Student: How does a binder grip a site where an exposed strand offers backbone hydrogen bonds and a neighbouring helix mixes greasy and polar side chains? The target is an HMA domain-containing protein from Polynucleobacter, and the binder is a nanobody.

Target: MNEIHLNVQDMESQACIKSITKALQDLHGVKSVHVDIQSGRVEITRTVDKSDDLIHALDAVGYPSSLDLDEQ

Starting nanobody: QVQLQESGGGSVQAGGSLTLSCAASGYIDSDSEMGWFRQAPGKENEGVAAIKLRSGSTTYADSVKGRFTISRDNAKDTVYLRMNSLKPEDTAIYYCASGYFDPLTETATGYWGQGTQVTVSS

Here is the predicted structure of the unmutated complex.
């Protein structure tokens, strides 16, 4: 099981949670999502070590994001 | 860590009934919502039904109202989806999901299971 940490822009209210969750639920092997609106962090647990599709899916629904390299 | 396990899927002819079960292991906050979403091949996922664990309040997609009923076992952190009058368009993988939003910290966590196949033949 892999954890992927993203910094996500433009998260302003709890309404973003539904959009983010729906965008990520369809992606291969995604099992859980944790969203912190105040910090802009999204943590994903999935069965594969891949982030490009997560970032693309969030961008497509209006939430540009990048890997959280400071956690590494 | 919460794990969700779906069961009860299978094949049925149109007009038939199935009941899906979702058992949770681990802690689920009583302010959580549990429910079901489904995904058919080539389509976006669709929320089907949800129940708030504390209040028992339910919501349904328009496409399933009057045919599907969500319920829970208060003692077991188990939710059920009773599906009646099934149609071929109900064919999908059904996923159990749990979600919790903490308004004080503005954080949300969602979990979902591996899914169970429901196939409705005409």
């Amino acid at each position: 099981m892999n954890e992927i940490h993203l910094n996500v822009q433009d998260m302003e209210s709890q309404a973003c949670i539904k959009s983010i969750t729906k965008a990520l639920q369809d992606l291969h092997g995604v099992k859980s999502v944790h969203v912190d609106i105040q910090s802009g962090r999204v943590e994903i647990t999935r069965t594969v070590d891949k982030s490009d599709d997560l970032i693309h899916a969030l961008d497509a629904v209006g939430y540009p994001s990048s890997l959280d390299l400071d956690e590494q | 860590q919460v794990q969700l396990q779906e069961s009860g899927g299978g094949s049925v002819q149109a007009g038939g009934s199935l009941t899906l079960s979702c058992a949770a292991s681990g802690y689920i906050d009583s302010d959580s919502e549990m429910g079901w979403f489904r995904q058919a091949p080539g389509k976006e996922n669709e929320g089907v039904a949800a129940i708030k664990l504390r209040s028992g309040s339910t919501t349904y997609a328009d496409s399933v109202k009057g045919r599907f009923t969500i319920s829970r076992d208060n003692a077991k952190d188990t939710v059920y989806l009773r599906m009646n009058s099934l149609k071929p368009e109900d064919t999908a993988i059904y996923y159990c999901a749990s979600g919790y939003f903490d308004p004080l910290t503005e954080t949300a966590t969602g979990y979902w299971g591996q899914g169970t196949q429901v196939t409705v033949s005409s």

Tutor: At the start, the nanobody's CDR3 loop runs along target residues 31 to 38 and reaches the helix, with framework residues alongside. Numbering is sequential along each chain. All structures and binding changes here are computed predictions, not measurements.

Student: Binder Gly110 makes a backbone hydrogen bond with target Val33. Would you expect G110P to loosen the hold?

Tutor: Yes, the predicted hold is far looser, and no reliable binding arrangement emerges. Proline lacks an amide hydrogen and restricts the backbone, which probably disrupts strand pairing.

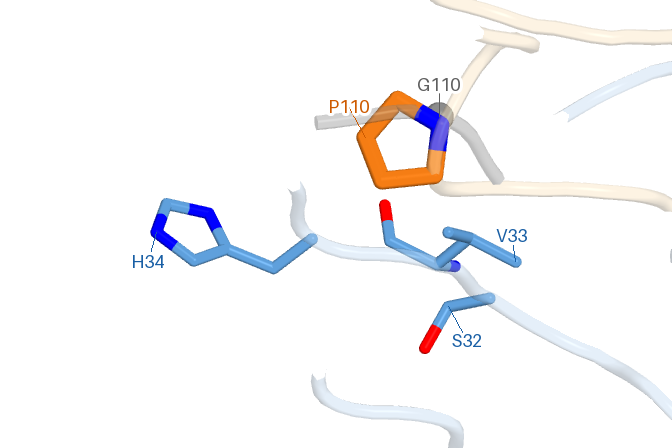
G110P laid onto the earlier pose near target Ser32, Val33 and His34, with the old side chain gray, the new one orange and target residues blue. Here and below, any dashes link polar atoms that lie close in one sampled model; the discussion ignores those that don't recur across predictions.

Student: Binder Phe101 rests against target Gln14 and Ile17 on the helix. Is F101R affinity-enhancing, reducing or neutral?

Tutor: Strongly affinity-reducing, by prediction. The binder's placement becomes uncertain. A flexible, charged side chain is presumably a poor substitute for a ring against isoleucine.

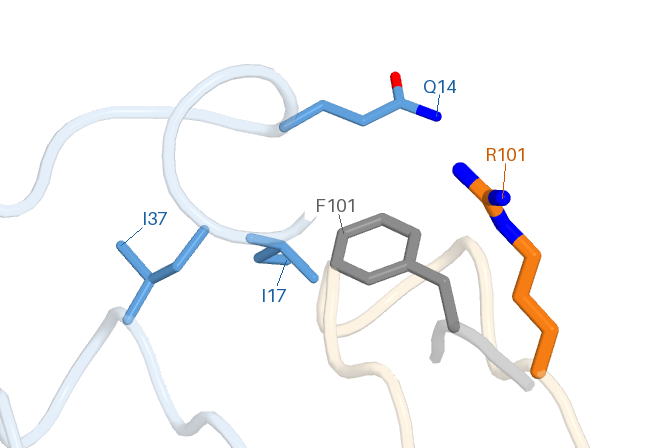
F101R with target Gln14, Ile17 and Ile37.

Student: Binder Thr109 hydrogen-bonds to target His34. Good or bad for binding: T109D?

Tutor: Good, as modelled, so it enters the working design. Aspartate keeps that bond, and its carboxylate may be a better partner for histidine. The gain comes despite lost framework bonds, from Gln39 to target Asp26 and from Glu44 and Asn45 to target Lys22.

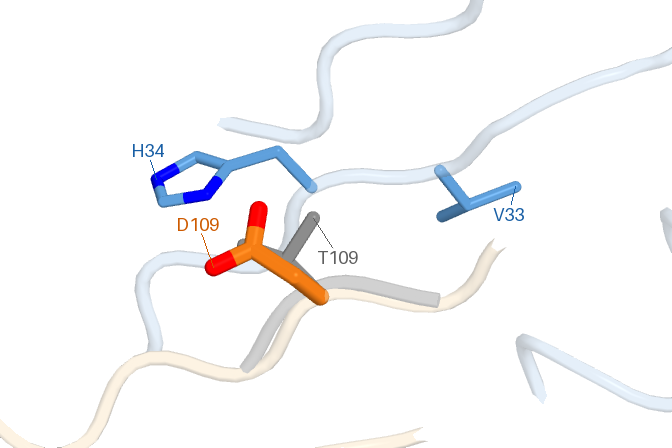
T109D with target Val33 and His34.

Student: Would you expect F101S, replacing the ring against target Gln14 and Ile17, to help engagement?

Tutor: No, it is expected to hinder engagement greatly, and the complex cannot be placed with confidence. Serine is probably too small and polar to cover that patch.

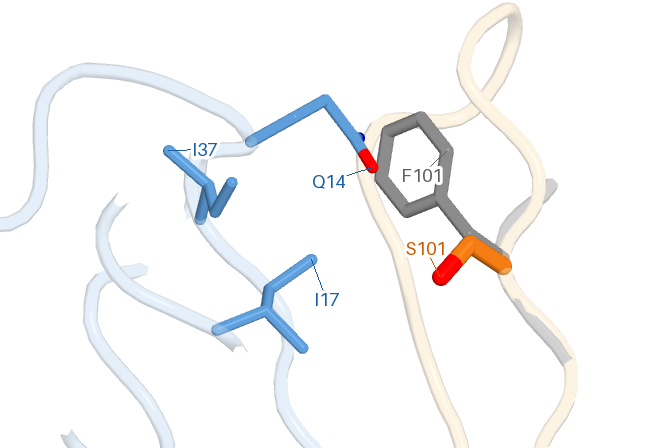
F101S with target Gln14, Ile17 and Ile37.

Student: Binder Glu106 lies against the target loop, pairing backbones with Ile37 and hydrogen-bonding to Gln38. Would E106T loosen the hold?

Tutor: Yes, the modelled hold loosens sharply, leaving no dependable contacts to inspect. Threonine may be too short to reach Gln38, or its branching may distort the binder's loop.

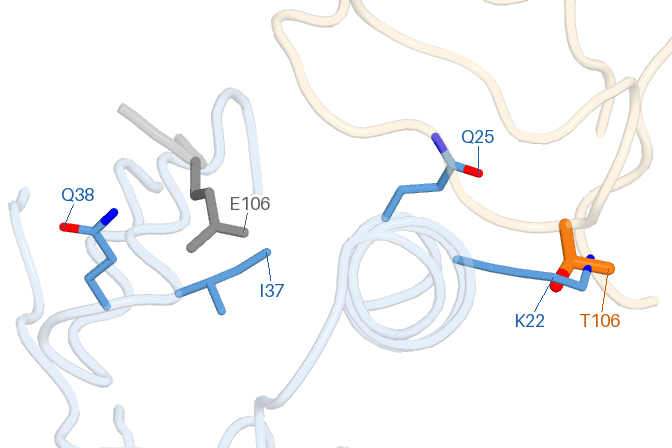
E106T laid onto the earlier pose, with target Lys22, Gln25, Ile37 and Gln38.

Student: Binder Ala108 touches target Ile17 and pairs backbones with Val35. How would you categorise A108T?

Tutor: Markedly affinity-reducing in the prediction, with no convincing bound structure. I infer that a branched side chain fits poorly between the target's helix and strand.

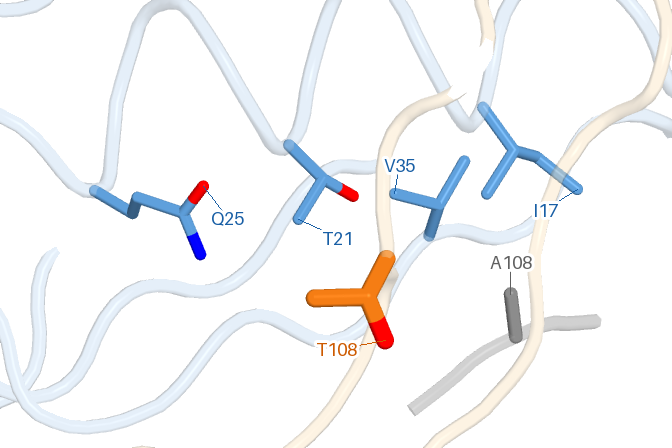
A108T laid onto the earlier pose, with target Ile17, Thr21, Gln25 and Val35.

Student: Back at binder Gly110, the backbone partner of target Val33, is G110T good or bad?

Tutor: Good for predicted binding, and it joins T109D in the working design. Threonine makes the same backbone bond, so contacts alone don't explain the gain. It favors extended conformations and may steady a strand that glycine leaves floppy.

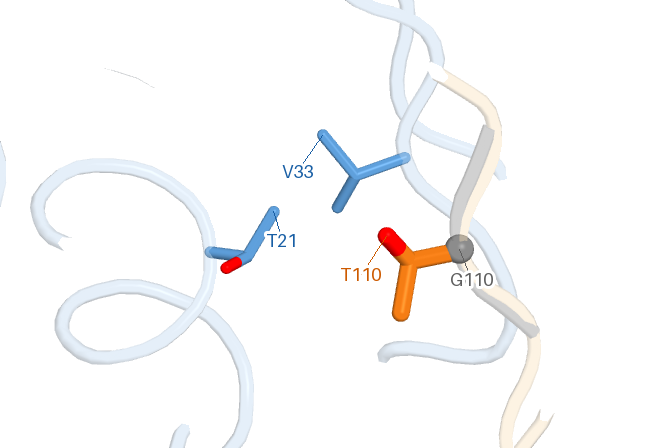
G110T with target Thr21 and Val33.

Student: Would A108V, at the alanine beside target Ile17 and Val35, help engagement?

Tutor: No, computed engagement is much poorer. Valine keeps both contacts, while binder Glu44 regains its salt bridge to target Lys22 and binder Thr110 meets target Thr21. However, binder Phe101 loses touch with Ile17. Since threonine and valine both fare badly here, bulk is a likelier cause than polarity.

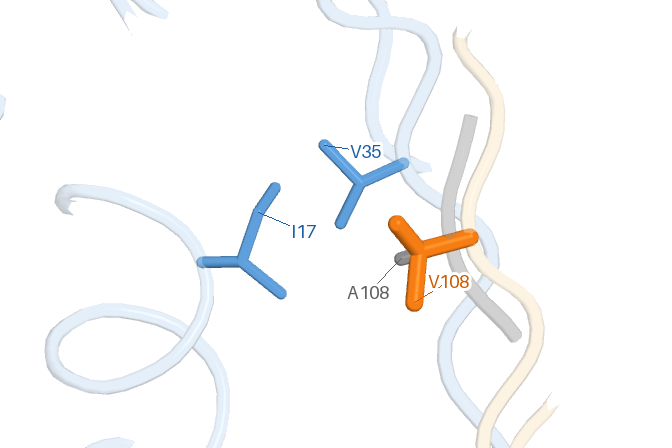
A108V with target Ile17 and Val35.

Student: Binder Tyr111 leans on target Ser32. Would you expect Y111V to loosen the hold?

Tutor: No, the predicted hold is about the same, and tyrosine stays. Valine only grazes target Lys31 and Ser32, while binder Gln1 bonds to Ser32 and binder Thr110 meets target Thr21. The ring seems to contribute little.

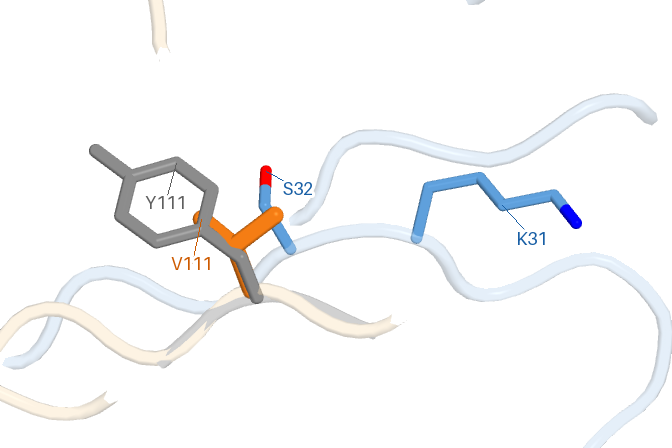
Y111V with target Lys31 and Ser32.

Student: Gly99 in CDR3 has no lasting contact with the target. Which category fits G99Y?

Tutor: Affinity-enhancing, as computed, so the working design takes it. Tyrosine settles against target Ile17, and binder Thr110 now touches target Thr21. The ring probably buries more of the greasy patch that binder Phe101 and Ala108 already share.

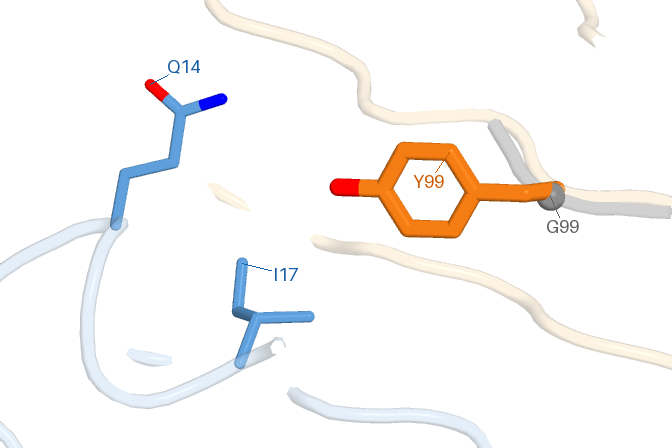
G99Y with target Gln14 and Ile17.

Student: Ser57 in CDR2 also lacks a steady target partner. Good or bad: S57L?

Tutor: Neither, by prediction, and the mutation is not kept. Leucine makes no persistent contact either, so it apparently sits too far away to matter.

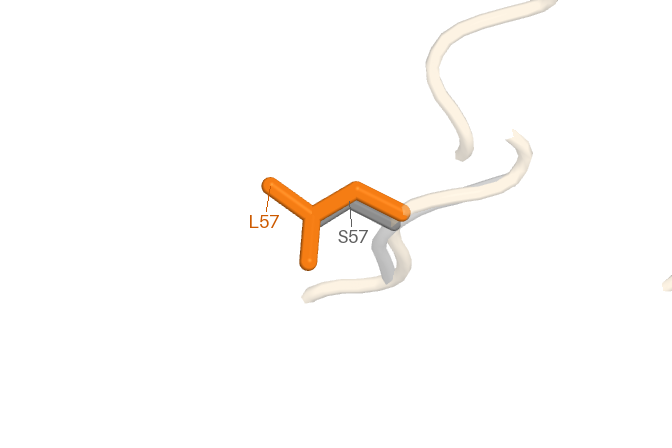
S57L, with no target residue close enough to draw.

Student: With Tyr99 present, binder Phe101 still contacts target Gln14 and Ile17. Would F101R help engagement in this trial?

Tutor: No, it is predicted to hinder engagement severely. Arginine hydrogen-bonds to Gln14 and touches Ile17, while binder Trp112 gains a bond to the backbone of target Val30 but loses target Thr21. The new polar bonds seemingly cannot make up for the ring's nonpolar packing.

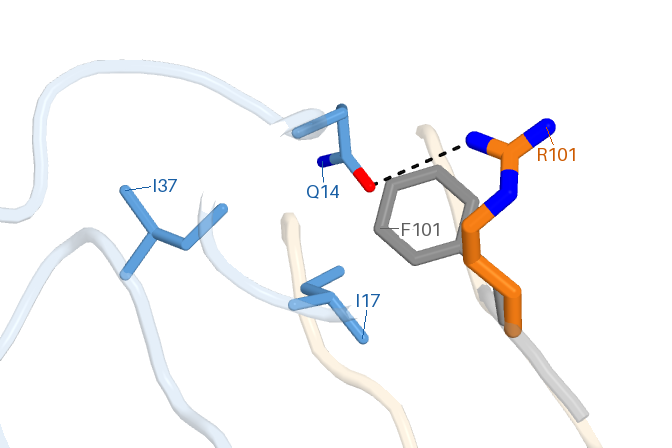
F101R with target Gln14, Ile17 and Ile37.

Student: And would F101S, at that same contact with Gln14 and Ile17, loosen the present design's hold?

Tutor: Yes, the computed hold is far weaker, with no trustworthy placement. Binder Tyr99 apparently cannot stand in for Phe101, although both reach the same isoleucine.

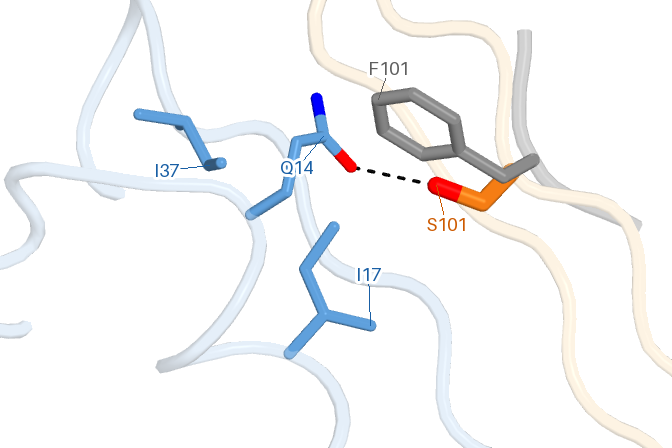
F101S with target Gln14, Ile17 and Ile37.

Student: Binder Thr110 touches target Thr21 and pairs backbones with Val33. How would you categorise T110A?

Tutor: Affinity-reducing in the model, so threonine stays. Alanine keeps both contacts, binder Phe37 meets target Gln25, and the backbone of binder Ala108 bonds to target His34. Those contacts don't explain the loss, but alanine's weaker preference for strands could.

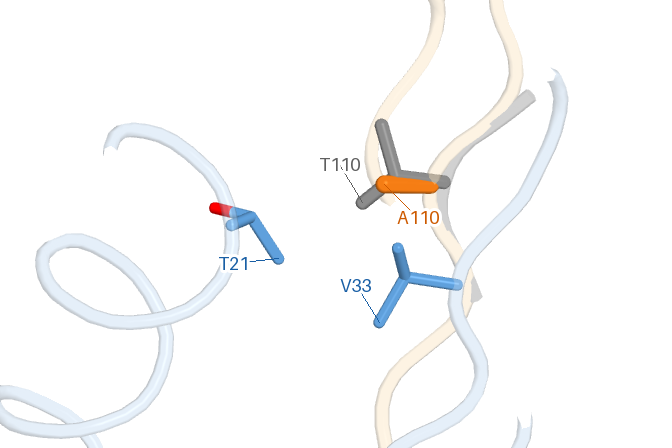
T110A with target Thr21 and Val33.

Student: Y111F removes the hydroxyl from the ring beside target Ser32. Good or bad?

Tutor: Neither, as predicted binding hardly moves, and the working design keeps tyrosine. Phenylalanine still lies against Ser32, suggesting that the hydroxyl is dispensable.

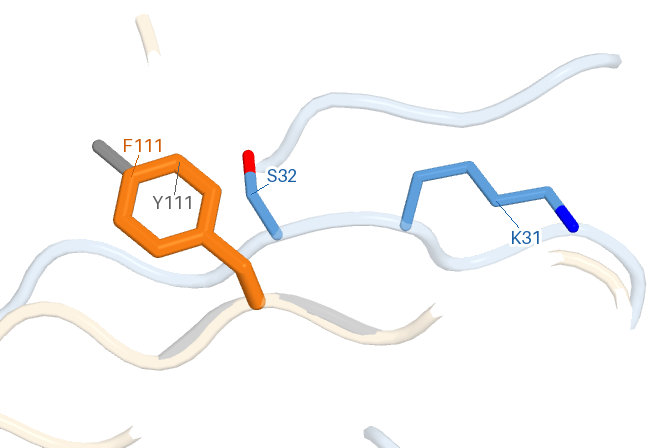
Y111F with target Lys31 and Ser32.

Student: Binder Tyr99 sits against target Ile17. Would you expect Y99K to help engagement?

Tutor: No, modelled engagement suffers, so tyrosine is retained. Lysine finds no stable partner, and binder Trp112 loses target Ser32 while bonding to the backbone of target Val30. Like glycine, lysine probably leaves Ile17 less covered.

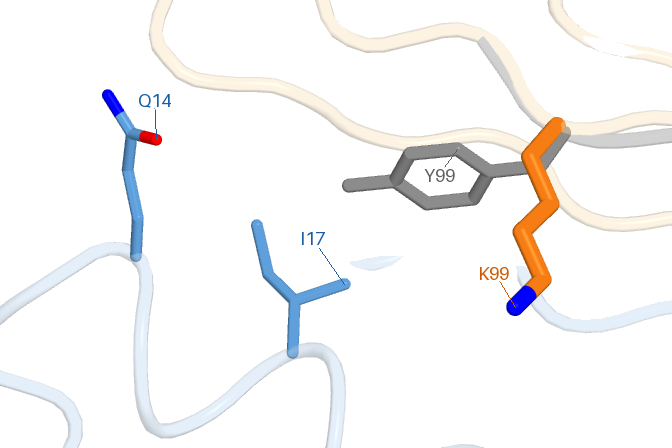
Y99K with target Gln14 and Ile17.

Student: Which design comes out best overall?

Tutor: The one carrying G99Y+T109D+G110T. Its predicted binding is far better than the start's, and its interface is modelled with confidence.

Final nanobody: QVQLQESGGGSVQAGGSLTLSCAASGYIDSDSEMGWFRQAPGKENEGVAAIKLRSGSTTYADSVKGRFTISRDNAKDTVYLRMNSLKPEDTAIYYCASYYFDPLTETADTYWGQGTQVTVSS

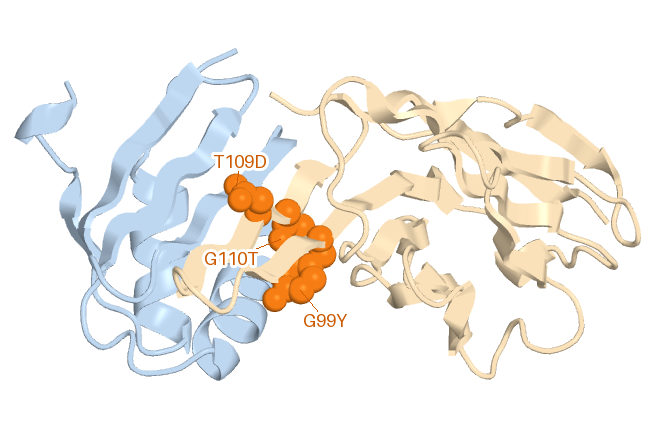
The whole final complex, with the target pale blue, the binder pale orange and the side chains of G99Y+T109D+G110T as orange spheres.

Student: So what does this target want from a binder?

Tutor: The predictions favor an extended chain whose residues 106, 108, 110 and 112 pair backbones with target Ile37, Val35, Val33 and Lys31. Along it, they favor glutamate at 106 beside target Gln38, a small alanine at 108, aspartate at 109 facing target His34, and strand-forming threonine at 110. On the helix, they favor aromatic rings at binder positions 99 and 101 around target Ile17. Framework Trp112 spans helix and strand, and framework Asn45 bonds to target Asp26, though no trial tests either.

The changes to avoid, by these predictions, are proline in the paired strand, branching at 108, threonine at 106, and trading the rings for lysine at 99 or for arginine or serine at 101. The substitutions tried at binder positions 57 and 111 make little predicted difference.